# Fitting a helical minibinder to a cyclic nucleotide-binding domain

How can a small helical protein hold a surface where greasy side chains, exposed backbone and charged groups lie side by side? It has to cover the nonpolar patches while finding partners for the polar atoms it takes away from water. This is the problem posed by a site on a cyclic nucleotide-binding domain-containing protein from Chloroflexota.

The target sequence is: MLNLSQTTAVIQSIPWFLDLSHESMTRLAAIAEMVSLEPGVTIFHEGDQHPHLYLIFEGKVRLESFVPGRGSLPFSIAEAFDVVGWSSLTPVVRQMTCTAIVESSSKMLKFSAQSLMACCESDCFLGFVIMRRLANIVASRLLTHRLQLLEIISCHK

The starting binder, 94 residues long, is: SKYKKAMKKVLKKVKKKKKEGIVSNTFLRRTKMFFQELKNTNFSDKDKEKIVKEFEKAFDEAIKEGEKGEDYDDLFFEVMLKMANLYREVKAQN

The predicted pose of the binder on its target:
Amino acid sequence: MLNLSQTTAVIQSIPWFLDLSHESMTRLAAIAEMVSLEPGVTIFHEGDQHPHLYLIFEGKVRLESFVPGRGSLPFSIAEAFDVVGWSSLTPVVRQMTCTAIVESSSKMLKFSAQSLMACCESDCFLGFVIMRRLANIVASRLLTHRLQLLEIISCHK
Amino acid sequence: SKYKKAMKKVLKKVKKKKKEGIVSNTFLRRTKMFFQELKNTNFSDKDKEKIVKEFEKAFDEAIKEGEKGEDYDDLFFEVMLKMANLYREVKAQN
């Protein structure tokens, strides 16, 4: 288990937080928990009301969606500096949009969605940085799904 | 521009050391992210080039220290901390 100083150093090393003040990084570190997860662990299931999100520091997480008649199918791999469980922060979509399964031995920063949102609301610039990063993750996910859709369409002509 | 050429040179080195098992996937991704953040700044091209050259220097030094038996993961973590601090110093001056 990392102490506050060690957790702050981890956050300082992550380029997405380069613009944060030391005080903001310390506040973020104070609500973070470093967790280690082994391959095969299910972090959450699609549809769960799971009140946490995870910033992957090392490792890989397989993302799956249920397809009627086909079962749970993989559609993406989240890896270092991706976030899983991001819907815990979105008022419109509180349920997990996919199942997340650890694919390789992983280390992650775990945040309570409630604590992170409170932190973002009390420190608006931190909130901007966090939400900008989440927007980039969602945009990247959207692009990936759009490319997959275009591949399907090109096969059906 | 000179800083983009310097970035490509550094990324080539880091990728080579990753193939050799010395550099983790995490460090390679951190390097790419750091360079992308640097590109997105309003820093002068001269300042960007300085930061990239300092990155290369710190990386090369970390390789040499690892050859002496020091843990590469710890060394590369310290490279990223050093570069984050330099970034913040340059930002404060601008």

All structures here are computed, and the effect of each change is inferred from a predicted complex rather than measured.

The binder meets the target with two helices. Its helix 2 reaches the target's strand residues F57 and F81 and the loop at E79 and A80. Its helix 4 lies along the target helix bearing A9 to S13, and both touch the loop from P15 to D19. Each mutant is compared with the template, meaning the best design so far. Changed positions always belong to the binder.

## Helix 4 along the target's helix and loop

The first mutant is F77M/Y87F, and the predicted call is reduced binding. In the template, F77 rests against target A9, V10 and S13, whereas methionine leaves A9 and V10 and touches S13 and F57. At position 87, phenylalanine keeps the contact with target L18 but lacks the hydroxyl that hydrogen bonds to D19. A flexible chain may cover the target helix less well than a broad ring, though the two changes cannot be judged separately. The starting design remains the template.

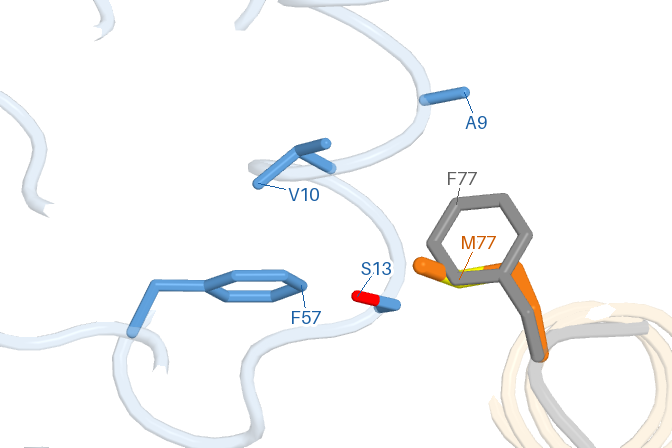
F77M beside target A9, V10, S13 and F57, with the old side chain in gray, the new one in orange and target residues in blue. Each close-up shows one of several predicted models, with close polar atoms joined by dashes; a bond that most other predictions lack is treated as absent in the text.

The binder with R88Y is predicted to be a far weaker hit than the template. R88 hydrogen bonds to the backbone of target F17 and L18 while lying against L18 and M25. Arginine suits such a spot because its long, flexible stem ends in several hydrogen bond donors. With tyrosine, the binder cannot be placed reliably on the target, so there are no new contacts to interpret.

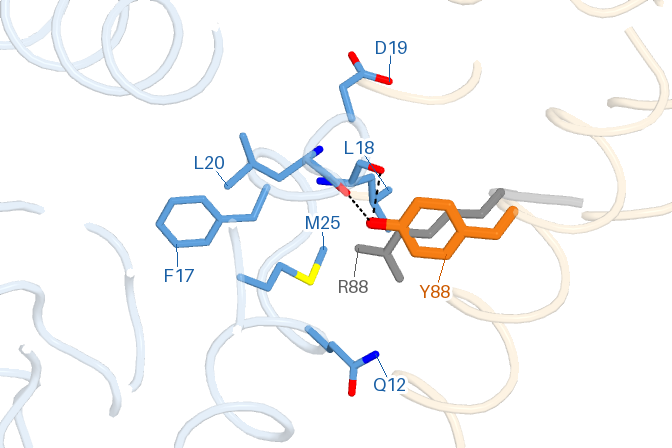
R88Y with target Q12, F17, L18, D19, L20 and M25.

## The strands and the charged rim

If N25D/T26S is made, the binder is expected to bind better. T26 leans on target F81, while the smaller serine hydrogen bonds to the backbone of F57. N25 gives up its hydrogen bond to target E79, and the aspartate puts a negative charge near that glutamate, which looks unfavorable on its own. Elsewhere, binder M80 comes into contact with target S13. Losing threonine's methyl group may let helix 2 settle differently, but neither change is tested alone. This mutant becomes the template.

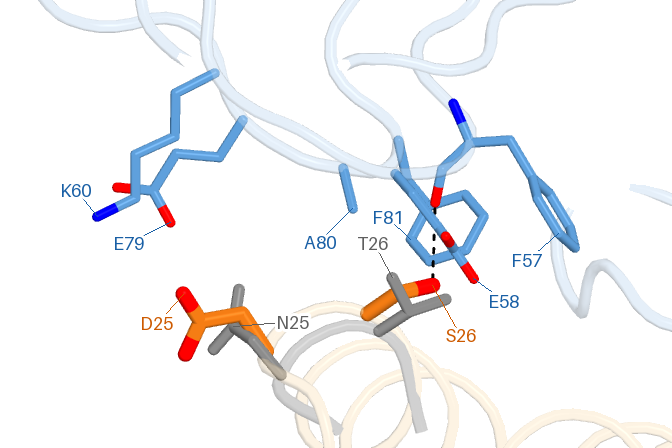
N25D/T26S near target F57, E58, K60, E79, A80 and F81.

The computed verdict on R29F/K91N is greatly reduced binding. R29 forms a salt bridge with target E79, hydrogen bonds to the backbone of A80 and lies against F81. On helix 4, K91 pairs with target D19. The mutant removes both positive charges and yields no trustworthy arrangement of the complex. Lost polar contacts are a plausible cause, as is the shape of the new ring, but the blame cannot be divided.

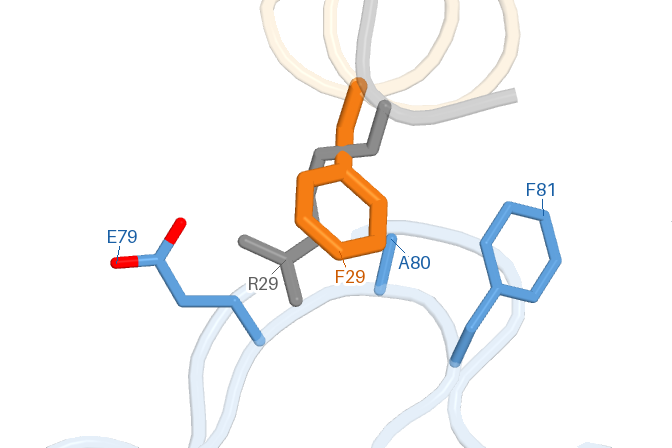
R29F next to target E79, A80 and F81.

## Around the target's Q12 and S13

Per the model, F77W/L81Q probably impairs recognition of the target severely. Tryptophan touches the same residues that F77 does in this template: A9, V10, S13 and F57. Glutamine trades leucine's snug contact with target A9, Q12 and S13 for a hydrogen bond to the A9 backbone.

The effects reach helix 2, where binder R29 leaves target F81 and binder E37 loses its salt bridge to target R133, although each finds a new partner. A larger ring and a polar replacement for leucine may together shift how the binder sits. New hydrogen bonds, evidently, do not guarantee a better prediction.

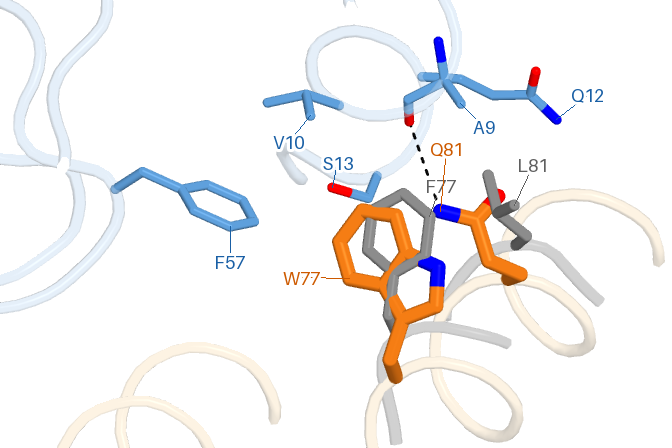
F77W/L81Q against target A9, V10, Q12, S13 and F57.

After R88F, modelled binding moves sharply downward. Phenylalanine has no side-chain donor to replace arginine's hydrogen bonds to the backbone of target F17 and L18, and again no dependable complex emerges. Two aromatic residues have now fared badly here, which suggests that contact with L18 and M25 calls for more than nonpolar bulk.

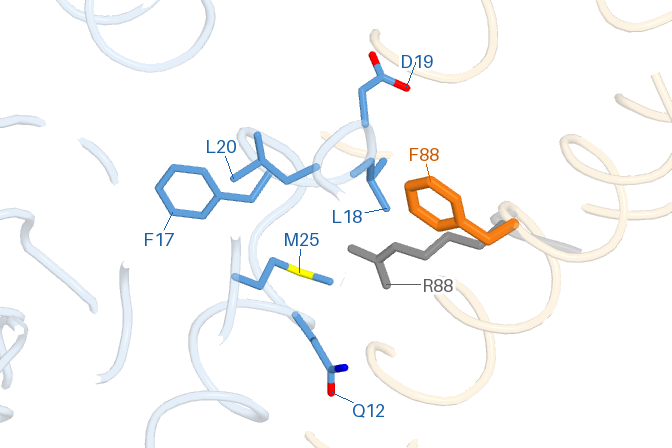
R88F laid onto the earlier design's pose, near target Q12, F17, L18, D19, L20 and M25.

Next comes R30Q, for which the predicted call is enhanced binding. R30 hydrogen bonds to target S13 and touches P15, F57 and F81. Glutamine lets go of F57 but keeps the other contacts and adds a hydrogen bond to the S13 backbone. Binder R88 also gains a bond to the backbone of target Q12.

Because this change stands alone, it earns the credit. A shorter, neutral amide that can both donate and accept hydrogen bonds probably fits this largely uncharged patch better than arginine does. The template now carries N25D/T26S/R30Q.

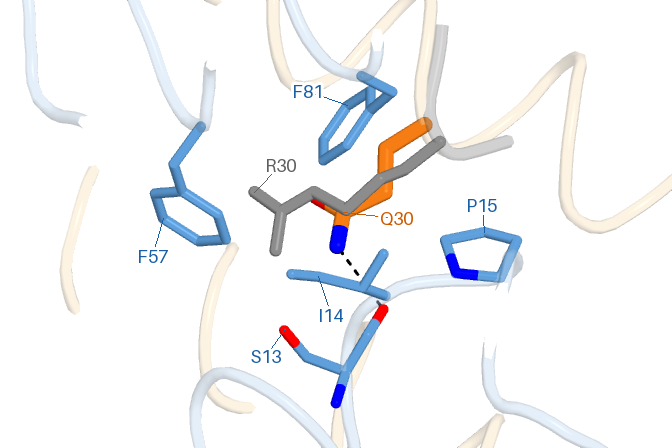
R30Q among target S13, I14, P15, F57 and F81.

The binder with M80H is predicted to be about as good a hit as the template. Methionine rests on target S13, while histidine only grazes it. The hydrogen bond from binder S26 to the target F57 backbone also disappears, so neither contact seems indispensable. The template keeps M80.

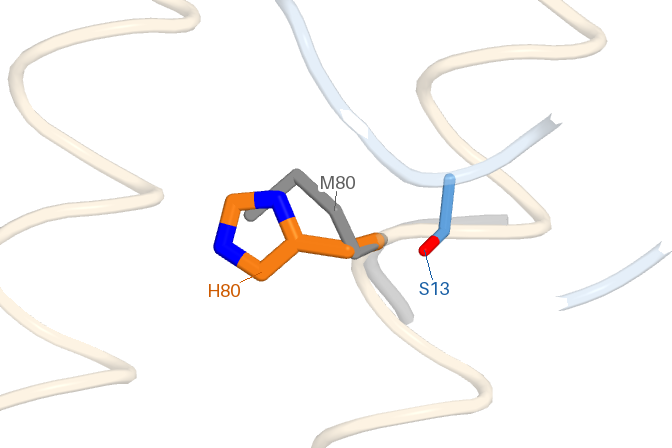
M80H beside target S13.

## The binder's loops

If S24T is made, the binder is expected to bind equally well. Position 24 lies in the loop just before helix 2, and neither serine nor threonine makes lasting contact with the target. The extra methyl group apparently has nothing to add, and it is not adopted.

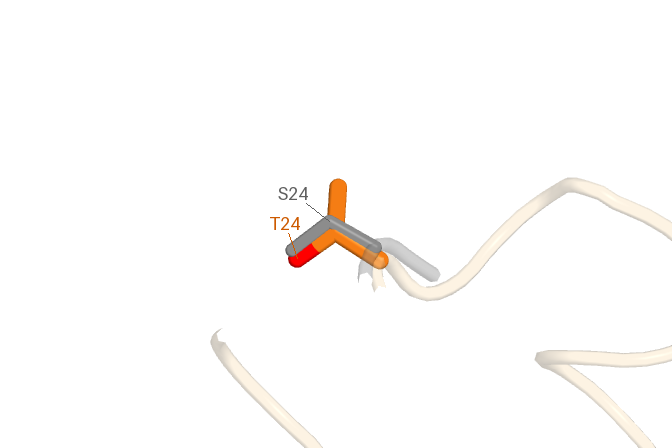
S24T, with no target residue close enough to draw.

The computed verdict on T41S is essentially unchanged binding. This loop position also stays clear of the target with either side chain. Indirectly, the mutant loses the hydrogen bond from binder Y87 to target D19, along with an unfavorable approach of binder E37 to the same aspartate. These effects may cancel, or both may be minor. T41 stays.

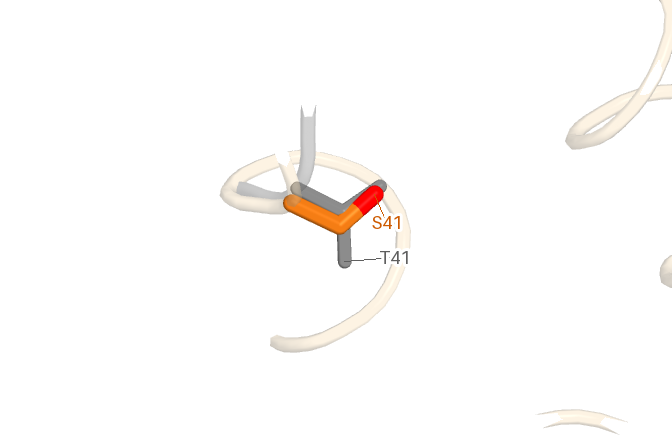
T41S, which has no target residue near enough to show.

## Helix 2 and the target's K60, E79 and F81

Per the model, D25S/S26V probably impairs recognition of the target. In the current template, D25 forms a salt bridge with target K60, and S26 hydrogen bonds to the F57 backbone while touching E58. Serine at 25 makes no persistent contact. Valine at 26 lies against E58 and F81 but has no hydroxyl to offer.

Binder Q30 also slips away from target P15, and R88 loses its bond to the Q12 backbone. Valine is branched like the original threonine, so crowding at 26 is a reasonable guess, although the paired change prevents a firm assignment. The template is retained.

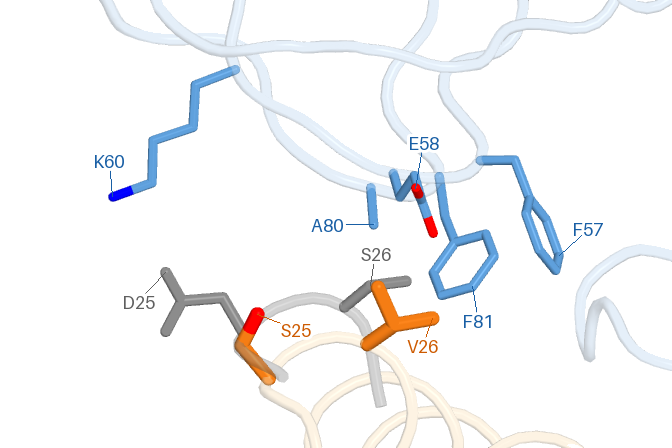
D25S/S26V facing target F57, E58, K60, A80 and F81.

After R29K, modelled binding moves neither up nor down. Lysine loses the salt bridge to target E79 but keeps the hydrogen bond to the A80 backbone and the contact with F81. Binder M33 also picks up target W16. A long side chain ending in a donor seems sufficient here, even without the E79 pairing. Arginine stays in the template.

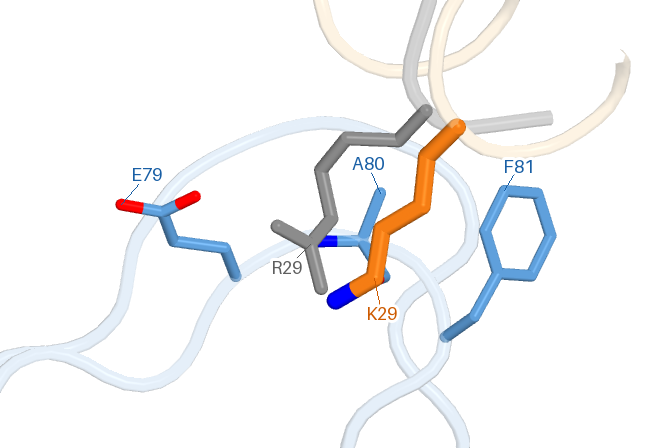
R29K with target E79, A80 and F81.

For R29K/D73S, the predicted call is again no real effect on binding. K29 still reaches the target's A80 backbone and F81. On helix 4, serine removes a negative charge near target E58 and only brushes that residue. Relieving repulsion might be expected to help, but binder D25 loses its bridge to K60 and S26 its contact with E58, which may offset any benefit. Neither change is carried forward.

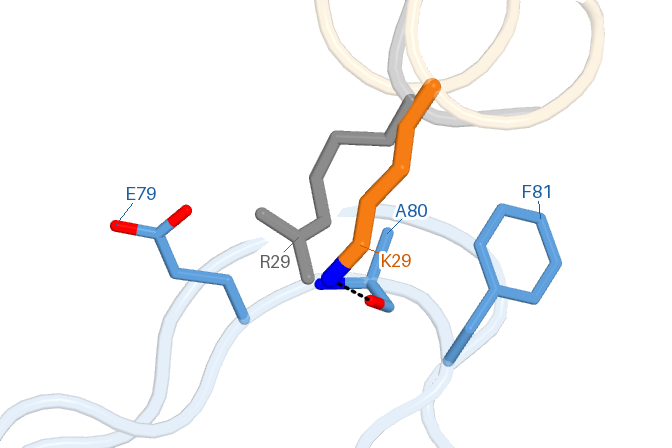
R29K, from the R29K/D73S mutant, near target E79, A80 and F81.

## Helix 4 and its surroundings

The binder with F77I/R88Y is predicted to be a far weaker hit than the template. Isoleucine makes only glancing contact with target S13, giving up the ring's hold on A9, V10 and F57. This time tyrosine can be placed: it touches target L18 and M25 and hydrogen bonds to the backbone of L18 and L20, but lacks arginine's bonds to Q12 and F17.

Binder M33, F34 and M80 gain nonpolar contacts, while D25, R29 and Y87 lose polar ones. Since R88Y alone does badly in the starting design, the cost of F77I remains uncertain.

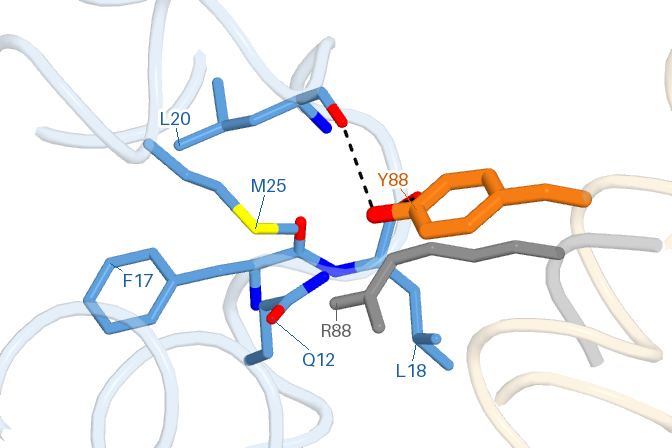
R88Y, from the F77I/R88Y mutant, among target Q12, F17, L18, L20 and M25.

If K12R is made, the binder is expected to bind about as well as before. This position is on helix 1, where neither side chain engages the target steadily, and the swap preserves the charge. The template keeps its lysine.

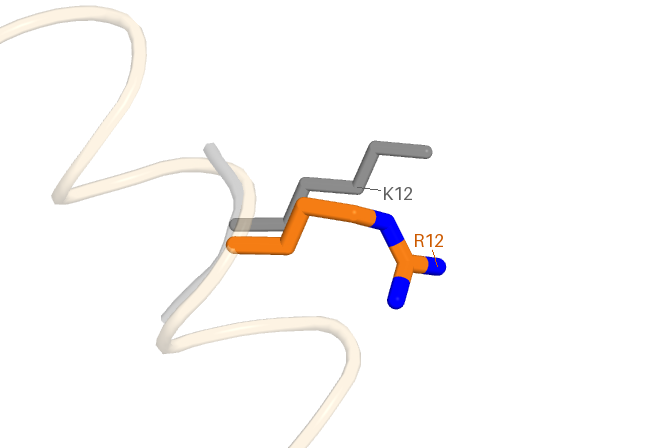
K12R, with no target residue within drawing range.

The computed verdict on D25Q/A84S is roughly unchanged binding. Glutamine gives up the salt bridge with target K60 and just skims E79. On helix 4, A84 only lightly meets target Q12, S13 and L18, whereas serine hydrogen bonds to the Q12 backbone. Binder N85 and R88 gain hydrogen bonds too, while R29 loses its bridge to E79 and Q30 its contact with P15. Gains on helix 4 may balance losses on helix 2, and the template stands.

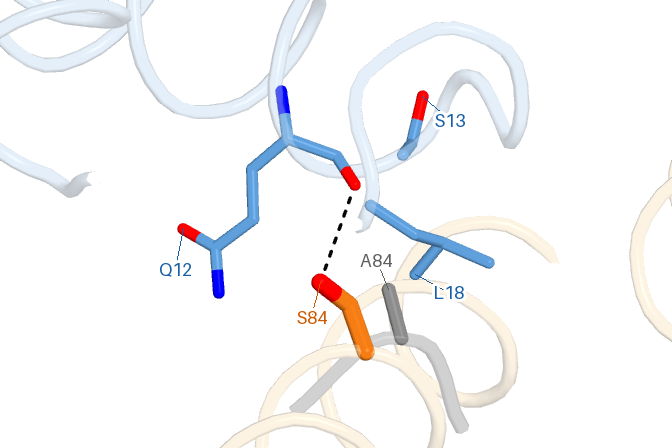
A84S, from the D25Q/A84S mutant, beside target Q12, S13 and L18.

## What the target wants from a binder

The best design overall carries N25D/T26S/R30Q. It is predicted to bind far better than the starting design, and its interface is modelled with confidence.

Its sequence is: SKYKKAMKKVLKKVKKKKKEGIVSDSFLRQTKMFFQELKNTNFSDKDKEKIVKEFEKAFDEAIKEGEKGEDYDDLFFEVMLKMANLYREVKAQN

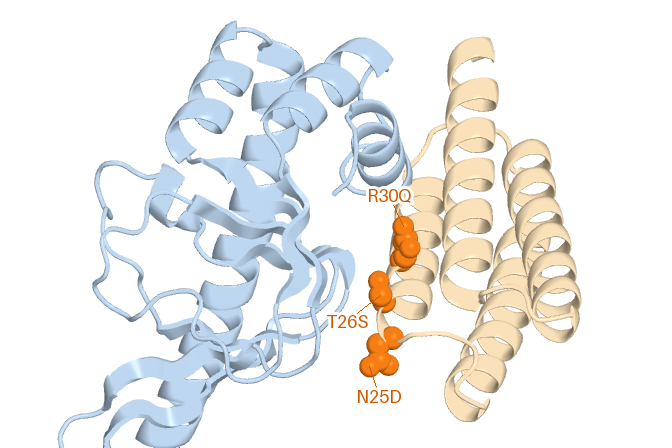
The whole final complex, with the target in pale blue, the binder in pale orange and side chains that differ from the start as orange spheres.

On helix 4, the predictions favor arginine at 88, which offers several donors to the backbone of target Q12, F17 and L18. They also favor keeping F77 and L81 against the target helix, although these are only changed in pairs. Y87 and K91 face target D19, but their individual worth is unresolved.

On helix 2, the predictions favor glutamine at 30 to hydrogen bond with target S13, and a long, positively charged side chain at 29 to reach the A80 backbone and F81. Aspartate at 25 and a small serine at 26 are favored as a pair. Binder M33 and F34, never varied, cover target P15, F81 and L18.

The predictions argue most directly against aromatic rings at 88. Every mutant that replaces F77 also fares worse, as do those with a ring at 29 or valine at 26, each in company with another change. Conservative swaps at 12, 24 and 41 offer no predicted gain, and the salt bridges to K60 and E79 can be lost without a net penalty. Overall, the models favor well-fitted nonpolar cover together with side chains that hydrogen bond to the target's exposed backbone.